The target was YmaF, from Paenibacillus.

Target sequence: MNPQSLHANRTVEPEGPAHAHEFRIRTAPALGHTHHMLLYTYAVNGTGEDGHIHMFQGHTLMADGSHFHRVTGQTGPAIPLPGGKHYHEASGELDDEPFQPKGGYYTTMLSVPRHVHGYAGRSGPPIGTEPPGW

Starting binder: QDYIKRYKKMKKKMKKYLKELKKIAKKGSEEGFNHYLMLLNVYKLIVKEFAEEPTEEIFETFFEIFLEQLKKVKKFLKEYKKNN

Structure prediction before any mutation:
């Protein structure tokens, strides 16, 4: 398998400016806690009218000084807004493995059972391309 | 190419702040570790994106994200040093 998939839209003739989005999501609760997701998507060349999606991956922030989770996902299609802007929605489930800091790295936190948090939210506006009218 | 030099400087600066944030996190600061995770997410993203497509357009997109994260990290470090 050829691992070019993360940037497929950008390796085709561009249909709009390269940009990314921010997600700020508080996850659904699990085991009495939530996490904050503050993530940026991979870049895509696109506009609010073309239905493009973004991939993303990263980590949540720690909850209760305990652990964090990894996440990989994709957004829904671009949803147009007035003024040539757009946003995306994203939903899914975090990876169920709890991680803790260890040395200069991180490792599974064995004292916390594996568990899943759902998430749902919308992105901010495009980042990396100046809007029309600059 | 000027944007390649700017990319290398950006990467070096993120690594410097990641090292500092990691030290704070090792002292038990949850807020410090959360800033470490945020900047680490951005660092991994930028490095991966630029490795896949080392163009000026990709650099400029993620330079904007870098500046925003740097502002947040600098604000945290200032408050942390004031209180510790």
């Amino acid at each position: 398998m050829n691992p070019q998939s993360l940037h497929a839209n950008r390796t085709v003739e561009p249909e709009g400016p390269a940009h990314a989005h921010e997600f700020r999501i508080r996850t659904a609760p699990a085991l009495g806690h939530t996490h904050h997701m503050l993530l940026y998507t991979y870049a895509v060349n696109g506009t609010g009218e073309d239905g493009h999606i973004h991939m993303f991956q990263g980590h949540t922030l720690m909850a209760d000084g305990s652990h964090f989770h990894r996440v990989t996902g994709q957004t829904g299609p671009a949803i147009p807004l007035p003024g040539g802007k757009h946003y995306h929605e994203a939903s899914g489930e975090l990876d169920d493995e709890p991680f803790q800091p260890k040395g200069g790295y991180y490792t599974t936190m064995l004292s916390v059972p594996r568990h899943v948090h759902g998430y749902a939210g919308r992105s901010g506006p495009p980042i990396g391309t100046e809007p029309p009218g600059w | 190419q000027d944007y390649i030099k700017r990319y290398k400087k950006m990467k070096k600066k993120m690594k410097k702040y990641l090292k500092e944030l990691k030290k704070i996190a090792k002292k038990g600061s949850e807020e410090g570790f959360n800033h470490y995770l945020m900047l680490l997410n951005v660092y991994k993203l930028i490095v991966k994106e630029f490795a896949e497509e080392p163009t000026e357009e990709i650099f400029e997109t993620f330079f904007e994200i870098f500046l925003e994260q740097l502002k947040k990290v600098k604000k945290f470090l200032k408050e942390y040093k004031k209180n510790n």

All structures and binding effects here were computed rather than measured, and may be mistaken.

## Mutant 1

We begin with N34L/I58V. On the binder's second helix, N34 lay against target L61 and hydrogen-bonded to the backbone of M62, while I58, on the third, grazed target A18 and A43. The mutant ranked worse than the starting design and had no reliable binding pose. Leucine's side chain cannot form that hydrogen bond, a possible cause, though valine may have contributed.

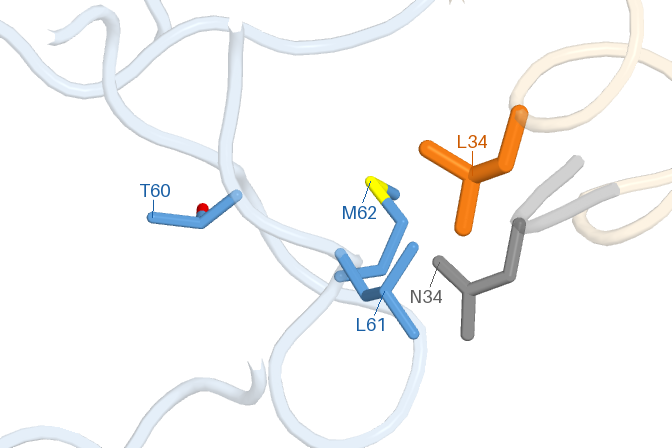
N34L beside target T60, L61 and M62, with the old side chain gray, the new one orange and target residues blue. These views use one predicted model apiece and draw its polar contacts as dashes; the description keeps to bonds found in a majority of the models.

## Mutant 2

N34F/I58Y put aromatic rings at the same two sites. This was predicted to impair binding, and the binder's placement was uncertain. Again the amide at 34 was gone, and either ring may have been too bulky.

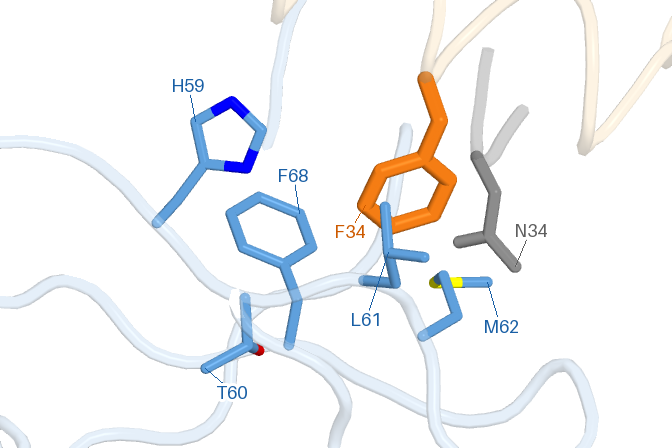
N34F near target H59, L61, M62 and F68.

## Mutant 3

F33L/I65L changed two hydrophobic contacts: F33 sat against target M62, F68 and P101, and I65 against target Y40 and I127. The pair ranked worse, with no dependable pose. Both sites stayed nonpolar, so shape may have mattered.

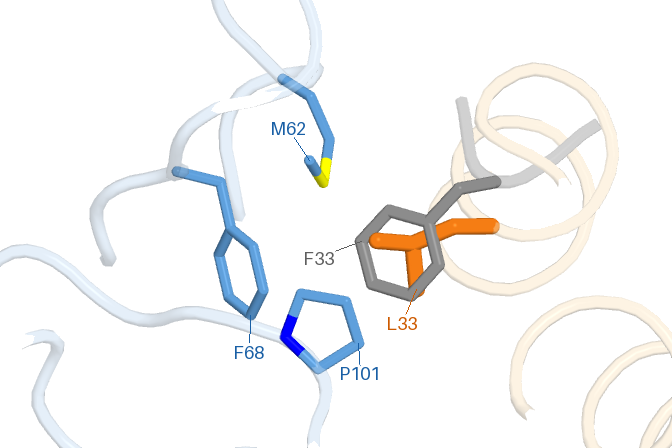
F33L with target M62, F68 and P101.

## Mutant 4

F33L/T61V combined the same leucine with a change on the third helix, where T61 hydrogen-bonded to the backbone of target A18 and touched H19 and G128. Predicted binding suffered, and no clear pose emerged. Valine matches threonine's size but lacks its hydroxyl, so a polar anchor may have been lost along with the ring at 33.

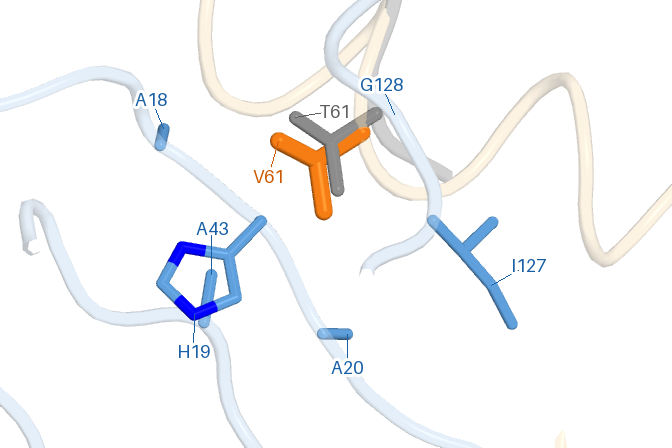
T61V, laid onto the earlier design's pose, near target A18, H19 and G128.

## Mutant 5

F62L came alone, replacing a ring that rested on target A20 and A43. It ranked worse and could not be placed with confidence. Alanines present a shallow surface, which a flat ring probably covered better than leucine could.

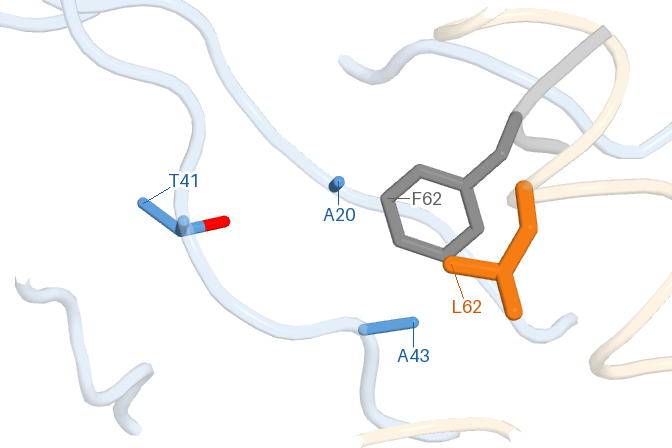
F62L beside target A20, T41 and A43.

## Mutant 6

F33S/L45F altered both the ring at 33 and a leucine lying against target Y40 and Y42. The mutations were predicted to impair binding, leaving the pose unresolved. Serine offers little to a hydrophobic patch, and phenylalanine may have crowded the tyrosines.

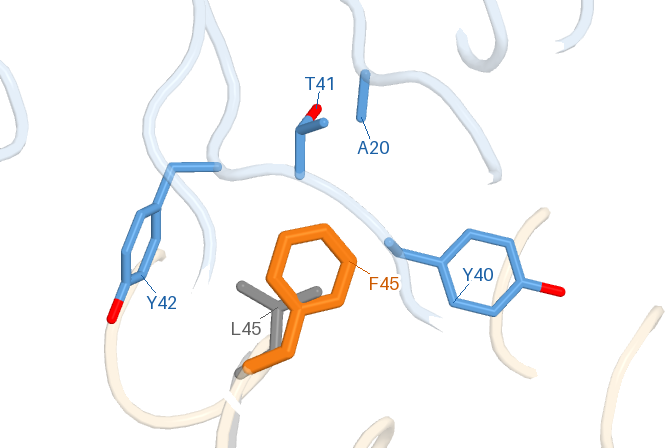
L45F, laid onto the earlier design's pose, near target Y40, T41 and Y42.

## Mutant 7

E64K reversed a charge on the third helix, where glutamate touched target I127 and hydrogen-bonded to the backbone of G128. The mutant ranked better and became the incumbent. Lysine kept those contacts and also leaned on G128. A positive charge may have suited a loop carrying target E130, although no salt bridge appeared.

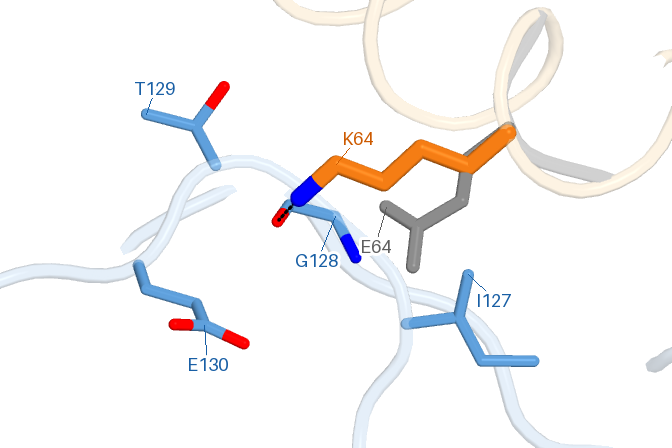
E64K beside target I127, G128 and E130.

## Mutant 8

N34W/Q69L replaced two amides, one bonded to the backbone of target M62 and the other, Q69, both touching and hydrogen-bonding to target Y40. It ranked far worse than the incumbent, without a trustworthy pose. Losing both polar contacts could explain this, as could tryptophan's bulk.

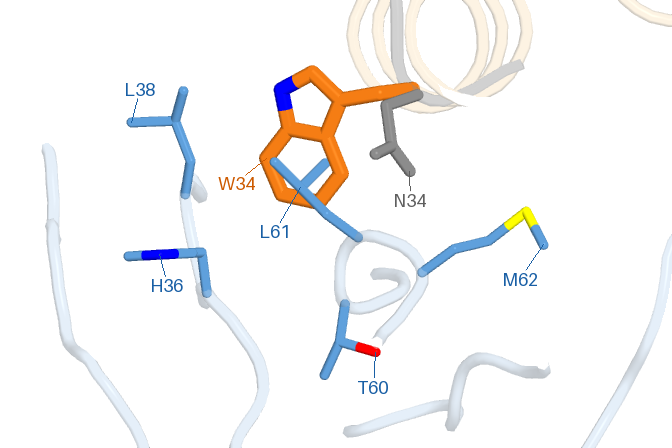
N34W, laid onto the earlier design's pose, near target L38, L61 and M62.

## Mutant 9

V42A/F62W shrank a valine touching target Y40 and enlarged the ring over target A20 and A43. This was predicted to impair binding severely, and the pose was uncertain. Alanine may have left a gap, or tryptophan may have overfilled its site.

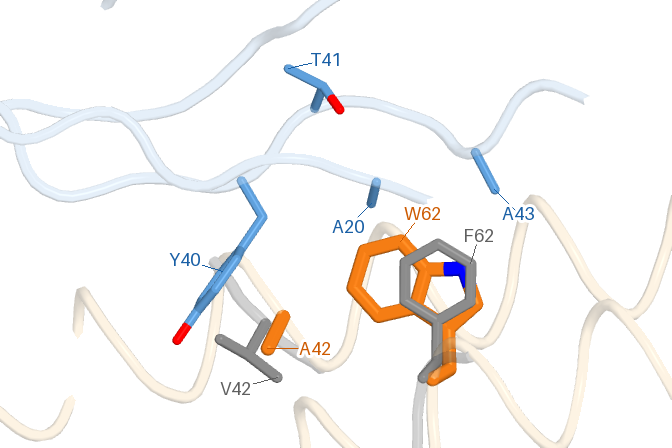
F62W and V42A with target A20, Y40, T41 and A43.

## Mutant 10

F33W/K48L enlarged the ring against target M62, F68 and P101 and replaced a lysine lying on target Y42. The ranking was far worse, with no convincing placement. Smaller and larger residues at 33 had now fared poorly, hinting at a close fit for phenylalanine, but always alongside another mutation.

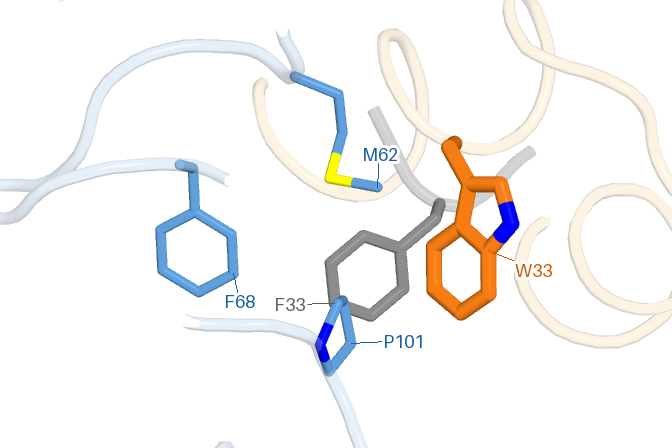
F33W against target M62, F68 and P101.

## Mutant 11

E49Y/I65F introduced two aromatics. E49 had touched target Y42 and hydrogen-bonded to the backbone of A43, while I65 met target Y40 and I127. Predicted binding fell sharply, and no reliable pose remained. There may have been too little room for one or both rings.

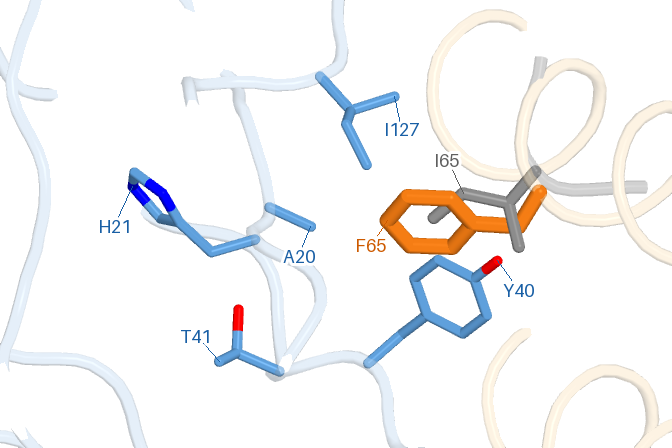
I65F, laid onto the earlier design's pose, near target Y40 and I127.

## Mutant 12

E30A/L37K changed the second helix. In the incumbent, E30 touched target M62 and G65, hydrogen-bonding to the latter's backbone, and L37 rested on target F68. This mutant ranked far worse and had no well-defined pose. Burying lysine's charge beside F68 would probably be costly, and alanine offers no polar side chain.

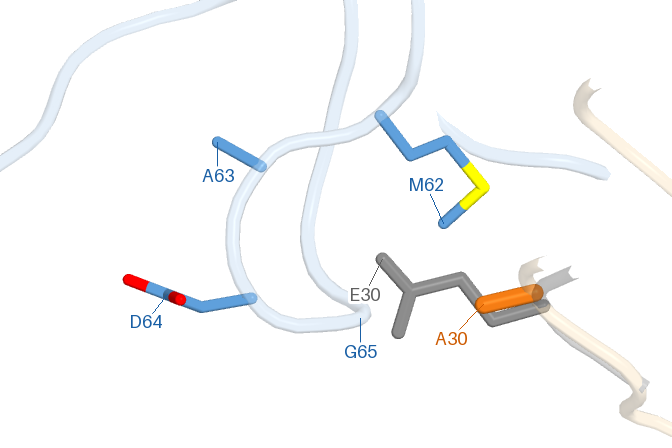
E30A, laid onto the earlier design's pose, near target M62, D64 and G65.

## Mutant 13

L37Q/F62L put an amide at the contact with target F68 and revisited the ring over target A20 and A43. It was predicted to impair binding greatly, with the placement again in doubt. F62L had already been unfavorable alone, and glutamine may have added a polar mismatch.

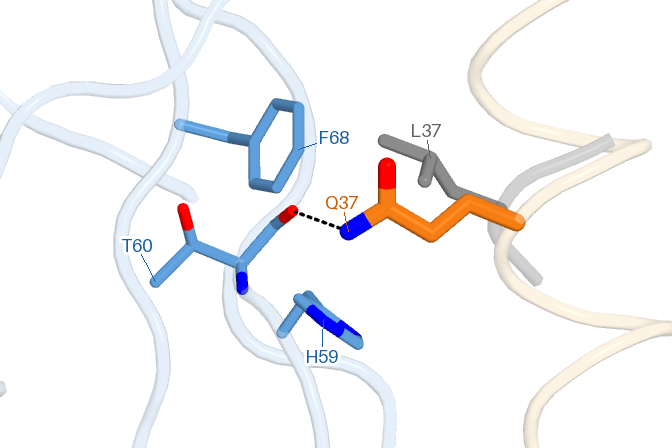
L37Q beside target H59, T60 and F68.

## Mutant 14

K22Q/F62Y changed a first-helix lysine touching target G104 and added a hydroxyl to the ring over target A20 and A43. The pair was predicted to improve binding and became the incumbent.

Q22 hydrogen-bonded to the backbone of target G104. Y62 bonded to that of A43 and still lay against it, though no longer against A20. Elsewhere, binder K72 gained a salt bridge with target E22, while binder E49 lost its bond to A43 and binder I65 its contact with I127. Tyrosine plausibly preserved a well-sized ring while reaching a backbone partner, but either mutation could have driven the gain.

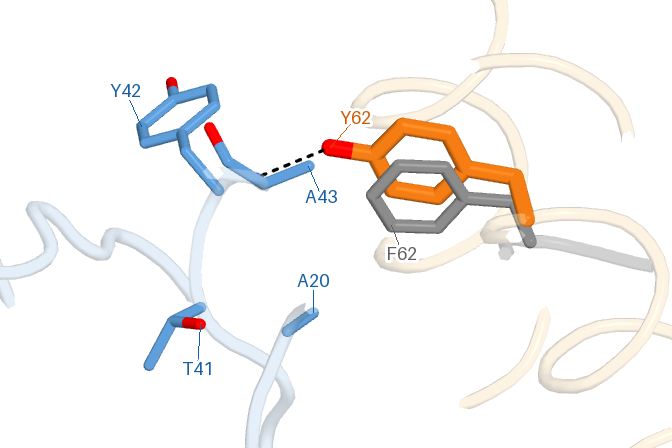
F62Y with target A20, Y42 and A43.

## Mutant 15

Q69E/L70R gave charges to neighbors on the third helix. Q69 hydrogen-bonded to target Y40, whereas L70 had no consistent target contact. The mutant ranked far better and took over as incumbent.

E69 kept the bond and packing with Y40, despite lying near the like charge of target E22. R70 made no lasting contact, and binder M38 shifted from target L61 to Y40. These contacts do not explain so large a gain. A carboxylate may accept tyrosine's hydrogen bond better, or arginine may have suited an exposed position.

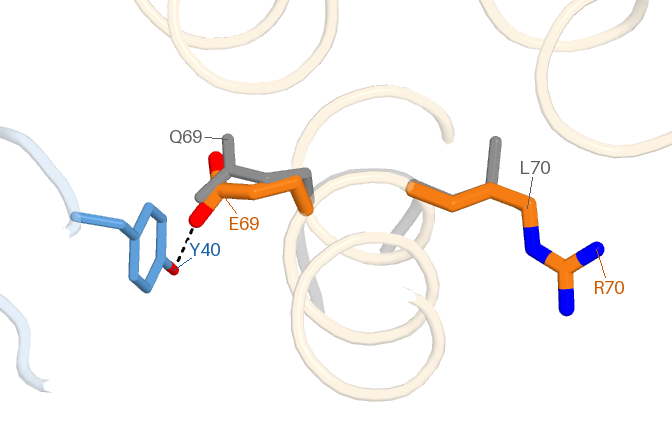
Q69E/L70R with target Y40.

## Mutant 16

K44R/E69K changed a lysine hydrogen-bonded to target Y105 and the glutamate bonded to target Y40. It ranked worse, so the incumbent stayed.

R44 bonded to both target H59 and Y105, but K69 merely touched Y40. Binder M38 moved back from Y40 to L61, and binder N41 lost its packing against target H59. Unlike glutamine or glutamate, charged lysine cannot accept a hydrogen bond, which may have outweighed removing the repulsion from target E22.

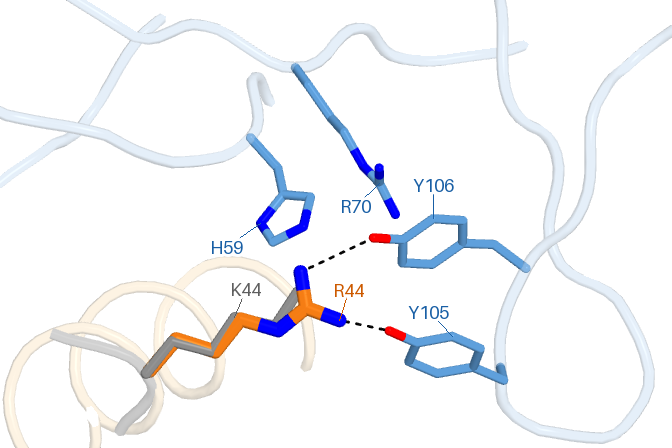
K44R near target H59, Y105 and Y106.

## Mutant 17

K48D/E68L replaced the lysine lying on target Y42 and a third-helix glutamate with no persistent target contact. Binding was predicted to improve, and both mutations were kept.

D48 added a hydrogen bond to Y42, while L68 only brushed target Y40 and I127. Binder F33 gained contact with target Y106. Binder N41 gained backbone bonds to target Y40 and Q57 but stopped packing on G58 and H59, and binder K44 lost its bond to Y105. The new hydrogen bonds may have helped, though neither mutation was tested alone.

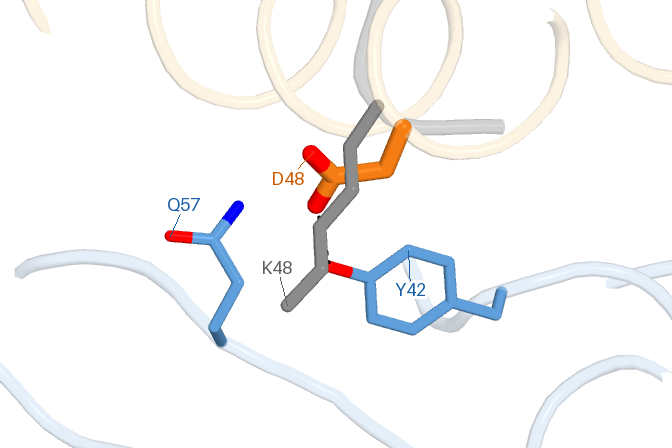
K48D beside target Y42 and Q57.

## The resulting design

Mutant 17 was the overall best, carrying K22Q/K48D/F62Y/E64K/E68L/Q69E/L70R. It ranked far better than the start, with a confidently predicted interface.

Final binder: QDYIKRYKKMKKKMKKYLKELQKIAKKGSEEGFNHYLMLLNVYKLIVDEFAEEPTEEIFETYFKIFLLERKKVKKFLKEYKKNN

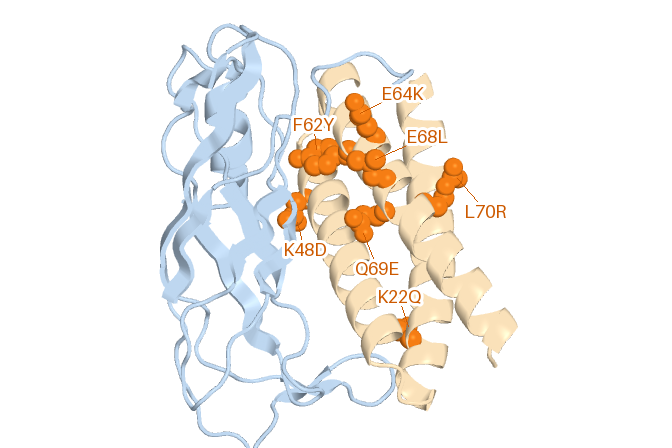
The final complex, with the target pale blue, the binder pale orange and side chains that differ from the start as orange spheres.

So what did YmaF want? The predictions favored closely fitted hydrophobic residues along the binder's second and third helices: F33 and L37 at the patch around target F68, and M38, V42, L45 and I65 around target Y40. Position 62 favored a single aromatic ring, with tyrosine reaching the backbone of target A43.

Among the polar residues, the predictions favored keeping binder Q22, E30, N34, N41 and T61, which bonded to the target's backbone. They also favored hydrogen-bond acceptors at 48 and 69, facing target Y42 and Y40, and lysine over glutamate at 64.

The predictions argued against tryptophan at these close contacts, shrinking the rings at 33 or 62, polar residues at 37, and hydrophobic replacements for N34 or T61. Only F62L and E64K were tested singly, so the other preferences remain inferences from paired mutations and modelled contacts.